The target was a CARDB domain-containing protein from Clostridium, possibly a single domain of the full protein. The site addressed by the binder, a nanobody, consisted of β-strands bearing aliphatic and aromatic side chains, bordered by loops with several charged residues.

Target sequence: MYVIPQVLPTIFVVNKSDQDLEDIFITIEDYRAKDPKIKKIKCGDTKTISIYNRGYAGTKALYLYHYDKNNVKHQYIIYDQMTAGYCNNIRVLITSVDKTGSLHFSVTLDYDNTRTH

Starting nanobody: DVQLVESGGGLVNPGGSLRLSCAASGRTISNAAIGWFRQAPGKEREFVVAILRDRPFYDAVSLEGRFTISRDNAKNTVYLQINSLRPEDTAVYYCASSAPGPTGSLRSEGFYDYWGQGTLVTVSS

This is the structural model for those sequences.
């Protein structure tokens, strides 16, 4: 049996706000592919998404972004030390959406898969 | 545990340039985000520009190309170069630093844990 570790980082986006969230994007600094998108996260739901983090050197920021009702982009750092070899889970807990359309959230990293679900 | 001291402010004519410095002590800031904010008389403090490692983050105002942020890790200092100064740029300029490993919006004041006392830039009208 031949095993090559090909695990991509998985981002868990937990919606604990009082609103459904739509069109949530994930990207890496200078990303050259199409940004992954979560179409909708209902109140109380969790969605997962992975991102291809290969083919670059050094450390880059991982972003979450969305557009508000006025088509203004809101972008947030969710992990600032993404490397091409990174594969641990990243959990984004969204607790509210403020009056300006900005998300309030916390981030935890999960190095133990038995505790991330 | 980070102390930030801004310098380089002063009185300038319209069209002039200034370089503001943000010197940090108590901890290296190479792994932190450093932001510049400004507060004009009678207005709320607003985001100007930030840097994380070697990547700058500009606001719509700073996207006019007049503001340039840079970092000198050997001196534990961040610089803000302001060119083509206008009377509307008159403000107290503050630098701010996050803790290492920051998350959130670099444009938000709440992103930053440590703040300097500010340096005054006055552009004559």
């Amino acid at each position: 049996m031949y095993v090559i570790p090909q695990v991509l980082p998985t981002i868990f986006v937990v919606n604990k706000s009082d609103q459904d969230l739509e069109d949530i994007f994930i990207t890496i600094e200078d990303y050259r592919a199409k940004d992954p998108k979560i179409k909708k996260i209902k109140c109380g739901d969790t969605k997962t998404i992975s991102i291809y983090n290969r083919g670059y050197a050094g450390t880059k920021a991982l972003y979450l972004y969305h557009y508000d009702k006025n088509n203004v982009k809101h972008q947030y750092i969710i992990y600032d030390q993404m490397t091409a070899g990174y594969c641990n889970n990243i959990r984004v807990l969204i607790t509210s959406v403020d009056k300006t359309g900005s998300l309030h959230f916390s981030v935890t990293l999960d190095y133990d898969n038995t505790r991330t679900h | 545990d980070v102390q930030l001291v801004e310098s380089g402010g002063g009185l300038v004519n319209p069209g002039g340039s200034l370089r503001l410095s943000c010197a940090a002590s108590g901890r290296t800031i190479s792994n932190a985000a450093i932001g510049w904010f400004r507060q004009a008389p009678g207005k709320e403090r607003e985001f100007v520009v930030a840097i994380l490692r070697d990547r700058p983050f500009y606001d719509a105002v700073s996207l006019e190309g007049r503001f340039t942020i840079s970092r000198d890790n050997a001196k534990n200092t961040v610089y803000l170069q302001i060119n083509s100064l206008r009377p509307e740029d008159t403000a107290v300029y503050y630098c701010a630093s996050s803790a290492p490993g920051p998350t959130g919006s670099l444009r938000s004041e709440g992103f930053y844990d440590y703040w300097g006392q500010g340096t005054l830039v006055t552009v004559s009208s």

Residues were numbered sequentially along each chain, not by an antibody convention. All structures were predicted, and every effect came from comparing computed scores for the interfaces, with nothing measured experimentally.

In the starting model, the binder's CDR2 formed salt bridges to target E29 and D30 and placed F57 against target Y63, while CDR3 ran along the target strand containing Y76, I77 and I78. Each round altered the best design so far, termed the current lead.

## Round 1: L52T and S105K

The paired changes L52T and S105K scored far below the starting design. In CDR2, L52 had only grazed target A61, I77 and D80, while S105 in CDR3 had rested against target Y76. The variant could not be placed reliably on the target, so the effects of the smaller threonine and the long, charged lysine could not be separated. Neither was kept.

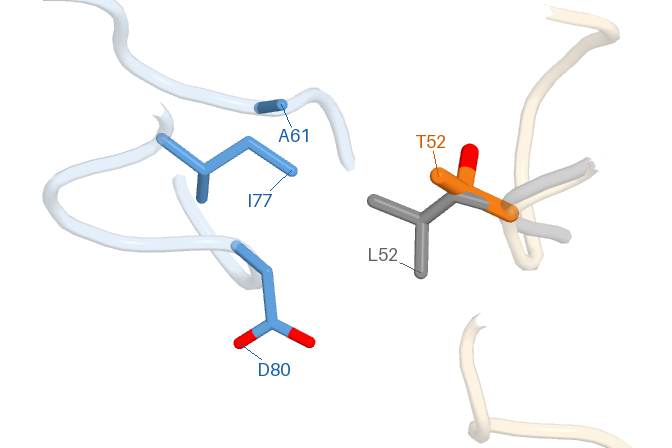
L52T overlaid on the earlier pose, with the old side chain in gray, the new one in orange and target A61, I77 and D80 in blue. Here and below, any dashes link polar atoms that lie close in one sampled model; a bond that most other predictions lack is treated as absent in the text.

## Round 2: R53K

R53K, in CDR2, was predicted to impair binding severely and was discarded. The arginine had formed a salt bridge with target E29, lain against T59 and K60, and hydrogen-bonded to the D80 backbone. Lysine kept the charge but gave no dependable binding mode, suggesting that the reach and branched hydrogen bonding of the guanidinium group mattered.

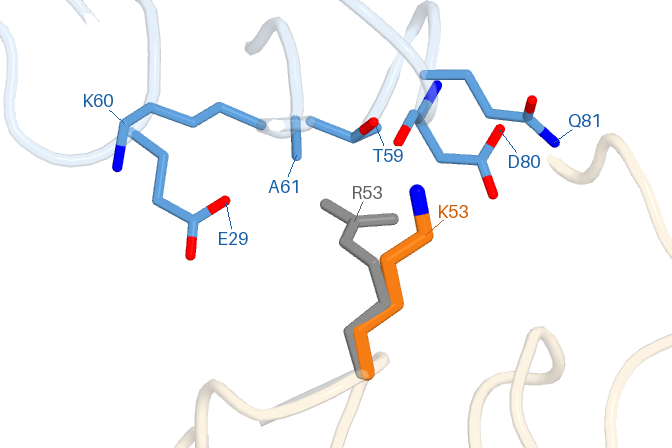
R53K overlaid on the earlier pose, near target E29, T59, K60 and D80.

## Round 3: R55L

The CDR2 change R55L was computed to be highly unfavorable. R55 had paired with target E29 and D30, and with leucine the model found no convincing placement. A hydrocarbon side chain was probably a poor partner for this acidic loop, and the arginine stayed.

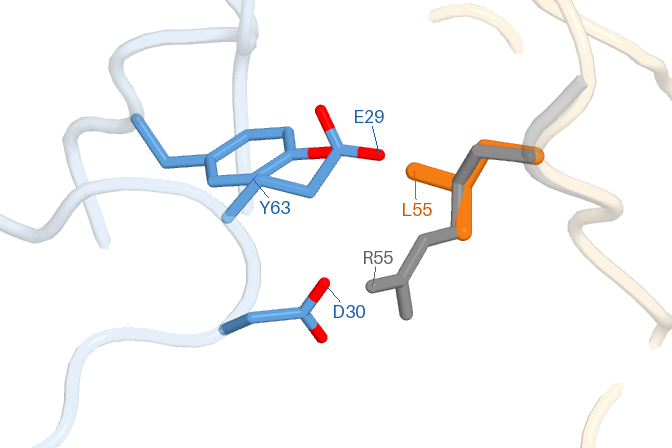
R55L superimposed on the earlier pose, with target E29, D30 and Y63.

## Round 4: F111Y

F111Y, in CDR3, was expected to hurt greatly and was rejected. F111 had made only marginal contact with target I77, yet adding a hydroxyl left the position of the binder uncertain. That contact did not explain so large an effect.

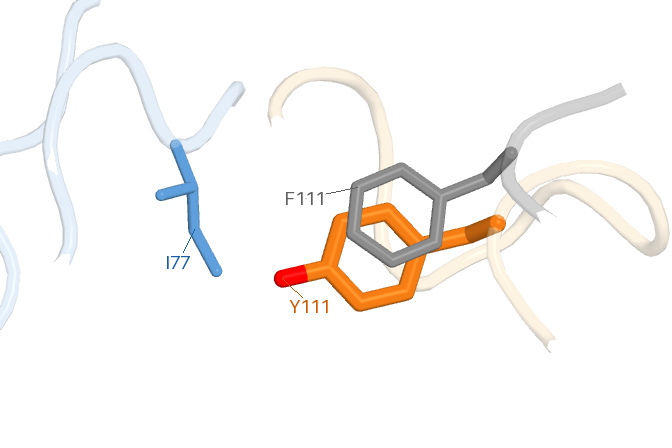
F111Y beside target I77.

## Round 5: P102K

With P102K in CDR3, the variant scored about level with the starting design, which remained the current lead. Proline had rested on target D80, whereas lysine only brushed I77 and D80. The backbone of binder G101 gained a hydrogen bond to target D80, but binder R55 lost its salt bridge to target E29, and these shifts may have offset each other.

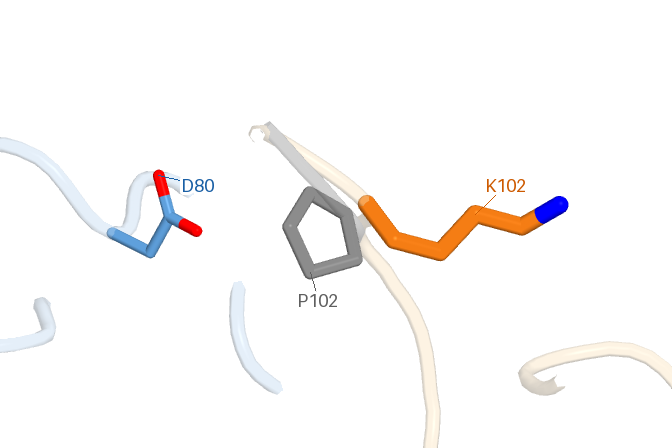
P102K beside target D80.

## Round 6: L52H

L52H was predicted to improve binding greatly, and this variant became the current lead. Where leucine had scarcely reached the target, histidine hydrogen-bonded to Y63 and D80 and lay against Y63 and I77. The position therefore appeared to suit a side chain that combined close packing with hydrogen bonding. Nearby, binder R53 exchanged packing against target T59 for a hydrogen bond, and binder R55 moved from target E29 toward Y63.

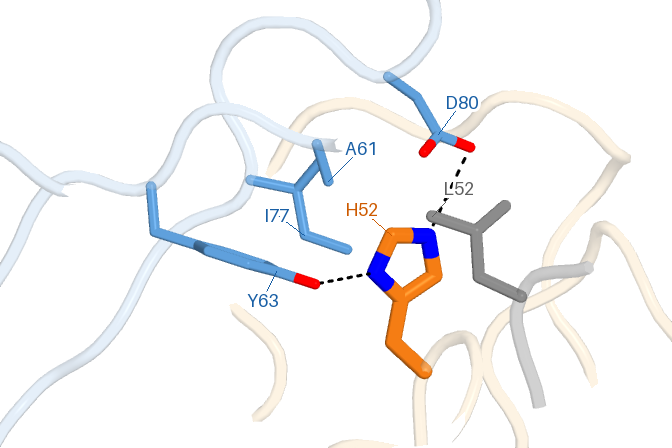
L52H among target A61, Y63, I77 and D80.

## Round 7: D54S

The CDR2 change D54S was computed to be roughly neutral and was not adopted. Aspartate had made no persistent contact, and serine only skimmed target E29 and D30. Removing a negative charge near this acidic loop thus brought no evident benefit.

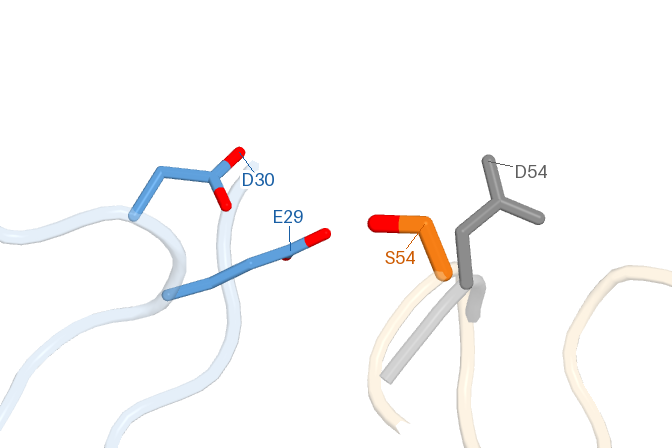
D54S near target E29 and D30.

## Round 8: I34V and H52N

Together, I34V and H52N scored below the current lead, and the pair was set aside. Position 34, in CDR1, had no stable contact with the target as either residue. N52 preserved the histidine's interactions with target Y63, I77 and D80 and added a backbone hydrogen bond with Y63. The contacts did not account for the decline, although the smaller valine might have altered packing within the nanobody.

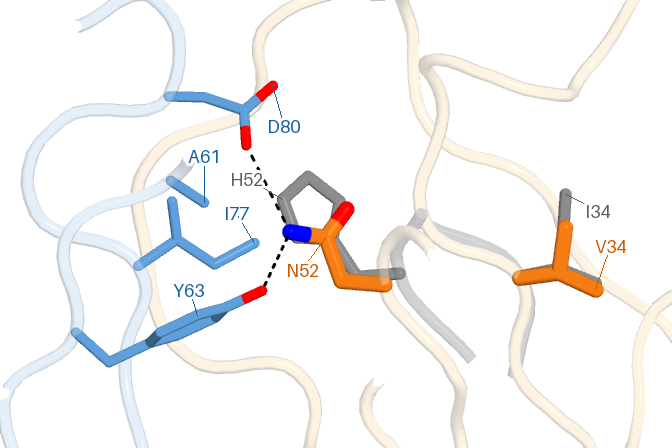
H52N and I34V, with target A61, Y63, I77 and D80.

## Round 9: H52N and P102R

Combining H52N with P102R was computed to be favorable, and both changes were carried forward. N52 again added a backbone hydrogen bond with target Y63 and kept the contacts with Y63 and I77, though not the bond to D80. R102 gave up the proline's contact with target D80 and only lightly touched I77.

Elsewhere, the backbone of binder G101 bonded to target D80, binder T103 gained contact with target I77, and binder F57 shifted from target Y63 to K73. Binder R53 lost its bond to the target D80 backbone in this comparison. The contrast with round 8 suggested that I34V had been costly, that P102R was useful, or both, but no change had been tested alone.

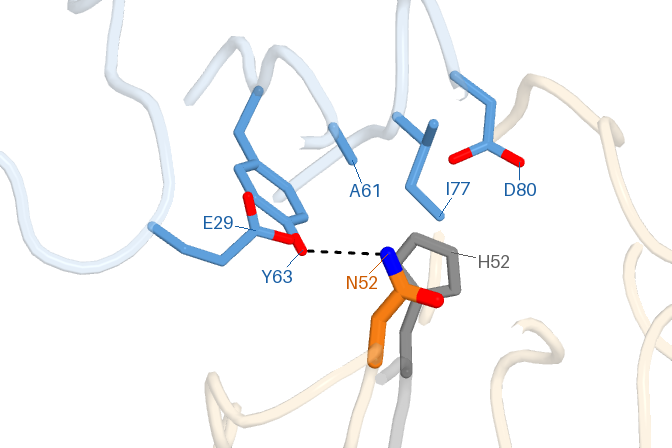
H52N with target E29, A61, Y63, I77 and D80.

## Round 10: F57Y and G104D

F57Y with G104D was predicted to impair binding sharply, and neither was retained. F57 had lain across target K73, H74 and Q75, while G104 in CDR3 had made a main-chain hydrogen bond with the backbone of target I77. No trustworthy complex emerged for the variant. Such close backbone pairing may have left no room for aspartate, although the tyrosine could also have been responsible.

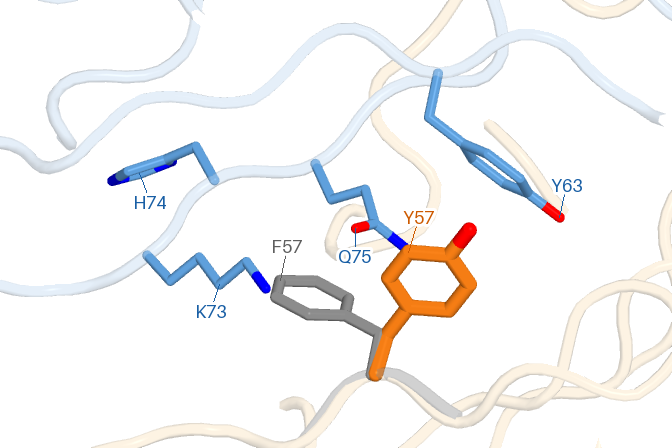
F57Y overlaid on the earlier pose, with target Y63, K73, H74 and Q75.

## Round 11: N31K and T103M

The pair N31K and T103M was expected to help, and both entered the current lead. In CDR1, position 31 merely traded a glancing contact with target D80 for one with T59. In CDR3, methionine kept the threonine's contacts with target I77 and I78 and extended to Y79 and V107. Fuller coverage of this hydrophobic patch by a long, flexible side chain was the likelier explanation, though a contribution from K31 could not be excluded.

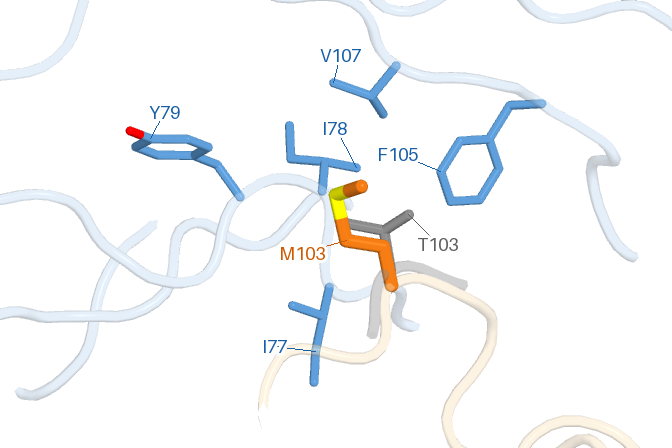
T103M with target I77, I78, Y79, F105 and V107.

## Round 12: R53K and F57I

The variant carrying R53K and F57I scored far below the current lead and was dropped. By this stage R53 formed salt bridges with target E29 and D80 and hydrogen bonds with T59 and the D80 backbone, whereas lysine merely rested against E29. I57 retained target Q75 but lost K73 and H74. CDR3 also loosened, as L106 left target Q75 and R107 lost its bond to the target K73 backbone. The result agreed with round 2, although losing the aromatic ring may have added to the cost.

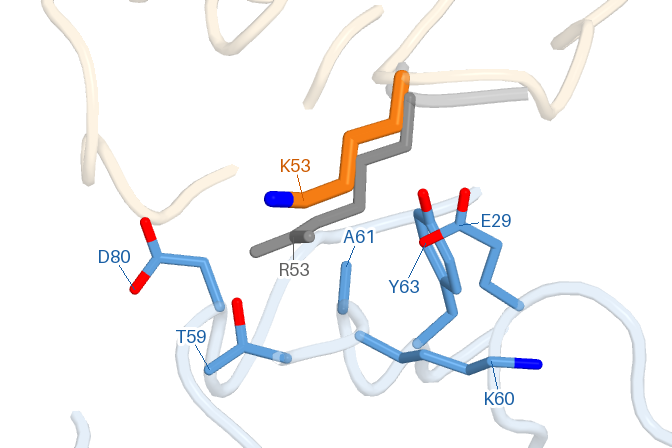
R53K among target E29, T59, K60 and D80.

## Round 13: G101I

G101I, in CDR3, was predicted to leave binding essentially unchanged, so glycine was retained. The glycine had made slight contact with target D80, and isoleucine settled against Q81. The position evidently had room for bulk, but a hydrophobic group seemed to gain little beside these polar residues.

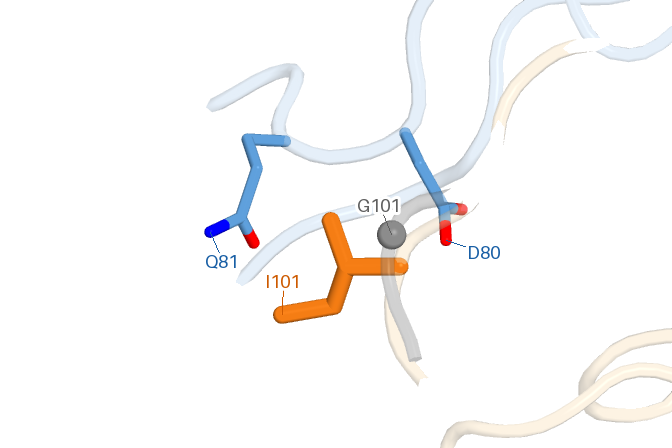
G101I beside target D80 and Q81.

## Round 14: R55T and M103T

R55T together with the reversion M103T was computed to be strongly unfavorable, and the current lead stood. T55 still touched target Y63 and removed a positive charge from beside K73, but it lacked the arginine's hydrogen bond to Q75. T103 no longer reached target Y79 or V107. In addition, binder R53 lost its salt bridge to target E29, binder D54 came close to that same acidic residue, and binder L106 lost contact with target Q75. Poorer hydrophobic coverage and disturbed charge pairing may both have contributed.

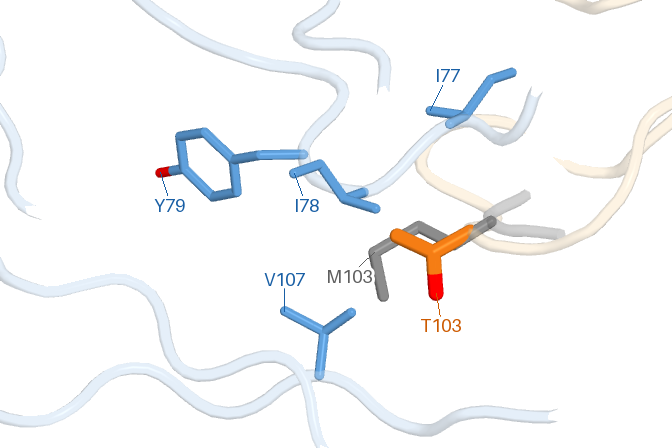
M103T with target I77, I78, Y79 and V107.

## Round 15: N52V and R53Y

N52V combined with R53Y was expected to hurt severely and was not kept. N52 had hydrogen-bonded to target Y63, and R53 had linked target E29, T59 and D80. The variant had no reliable modelled placement, plausibly because the valine side chain could not hydrogen-bond and tyrosine could not form salt bridges. The share of each change remained unresolved.

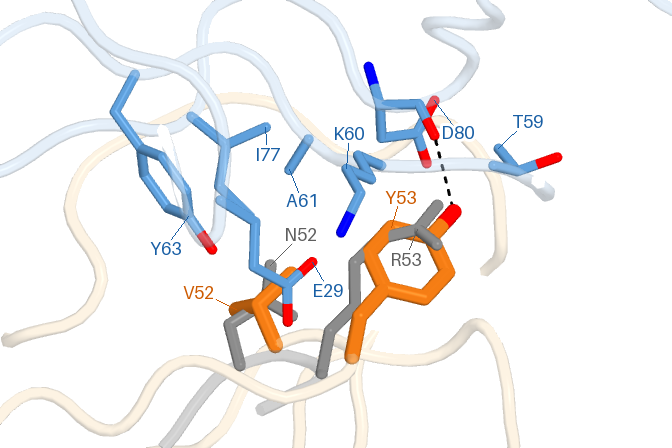
R53Y and N52V overlaid on the earlier pose, with target E29, T59, Y63, I77 and D80.

## The resulting design

The best design came from round 11. It differed from the start by N31K, L52N, P102R and T103M, scored far above it, and had a confidently predicted interface.

Final sequence: DVQLVESGGGLVNPGGSLRLSCAASGRTISKAAIGWFRQAPGKEREFVVAINRDRPFYDAVSLEGRFTISRDNAKNTVYLQINSLRPEDTAVYYCASSAPGRMGSLRSEGFYDYWGQGTLVTVSS

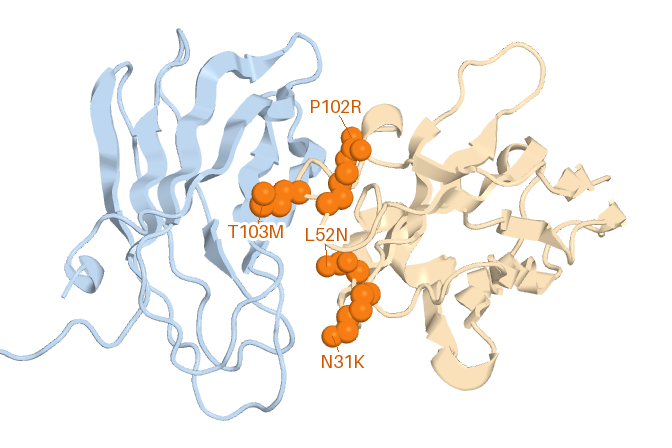
The whole final complex, with the target in pale blue, the binder in pale orange and the side chains that differ from the start as orange spheres.

The predictions favored an interface carried by CDR2 and CDR3. In CDR2, they favored arginine at 53, between target E29 and D80, and histidine or asparagine at 52, to hydrogen-bond with target Y63 while lying against I77. Arginine at 55 and phenylalanine at 57 covered target Y63 and the stretch from K73 to Q75. In CDR3, the preferred design paired the backbones of G104 and L106 with target I77 and Q75, and a long hydrophobic side chain at 103 appeared to suit the patch around target I78, Y79 and V107.

Binder positions 54, 101 and 102 tolerated the replacements tried. The predictions argued against lysine at 53, leucine at 55 and tyrosine at 111, showing that even conservative changes could be costly. Less certainly, since they were tried only in pairs, they also disfavored β-branched residues at 52, replacements for F57, and charged side chains at 104 or 105, where the binder ran closely along the target strand.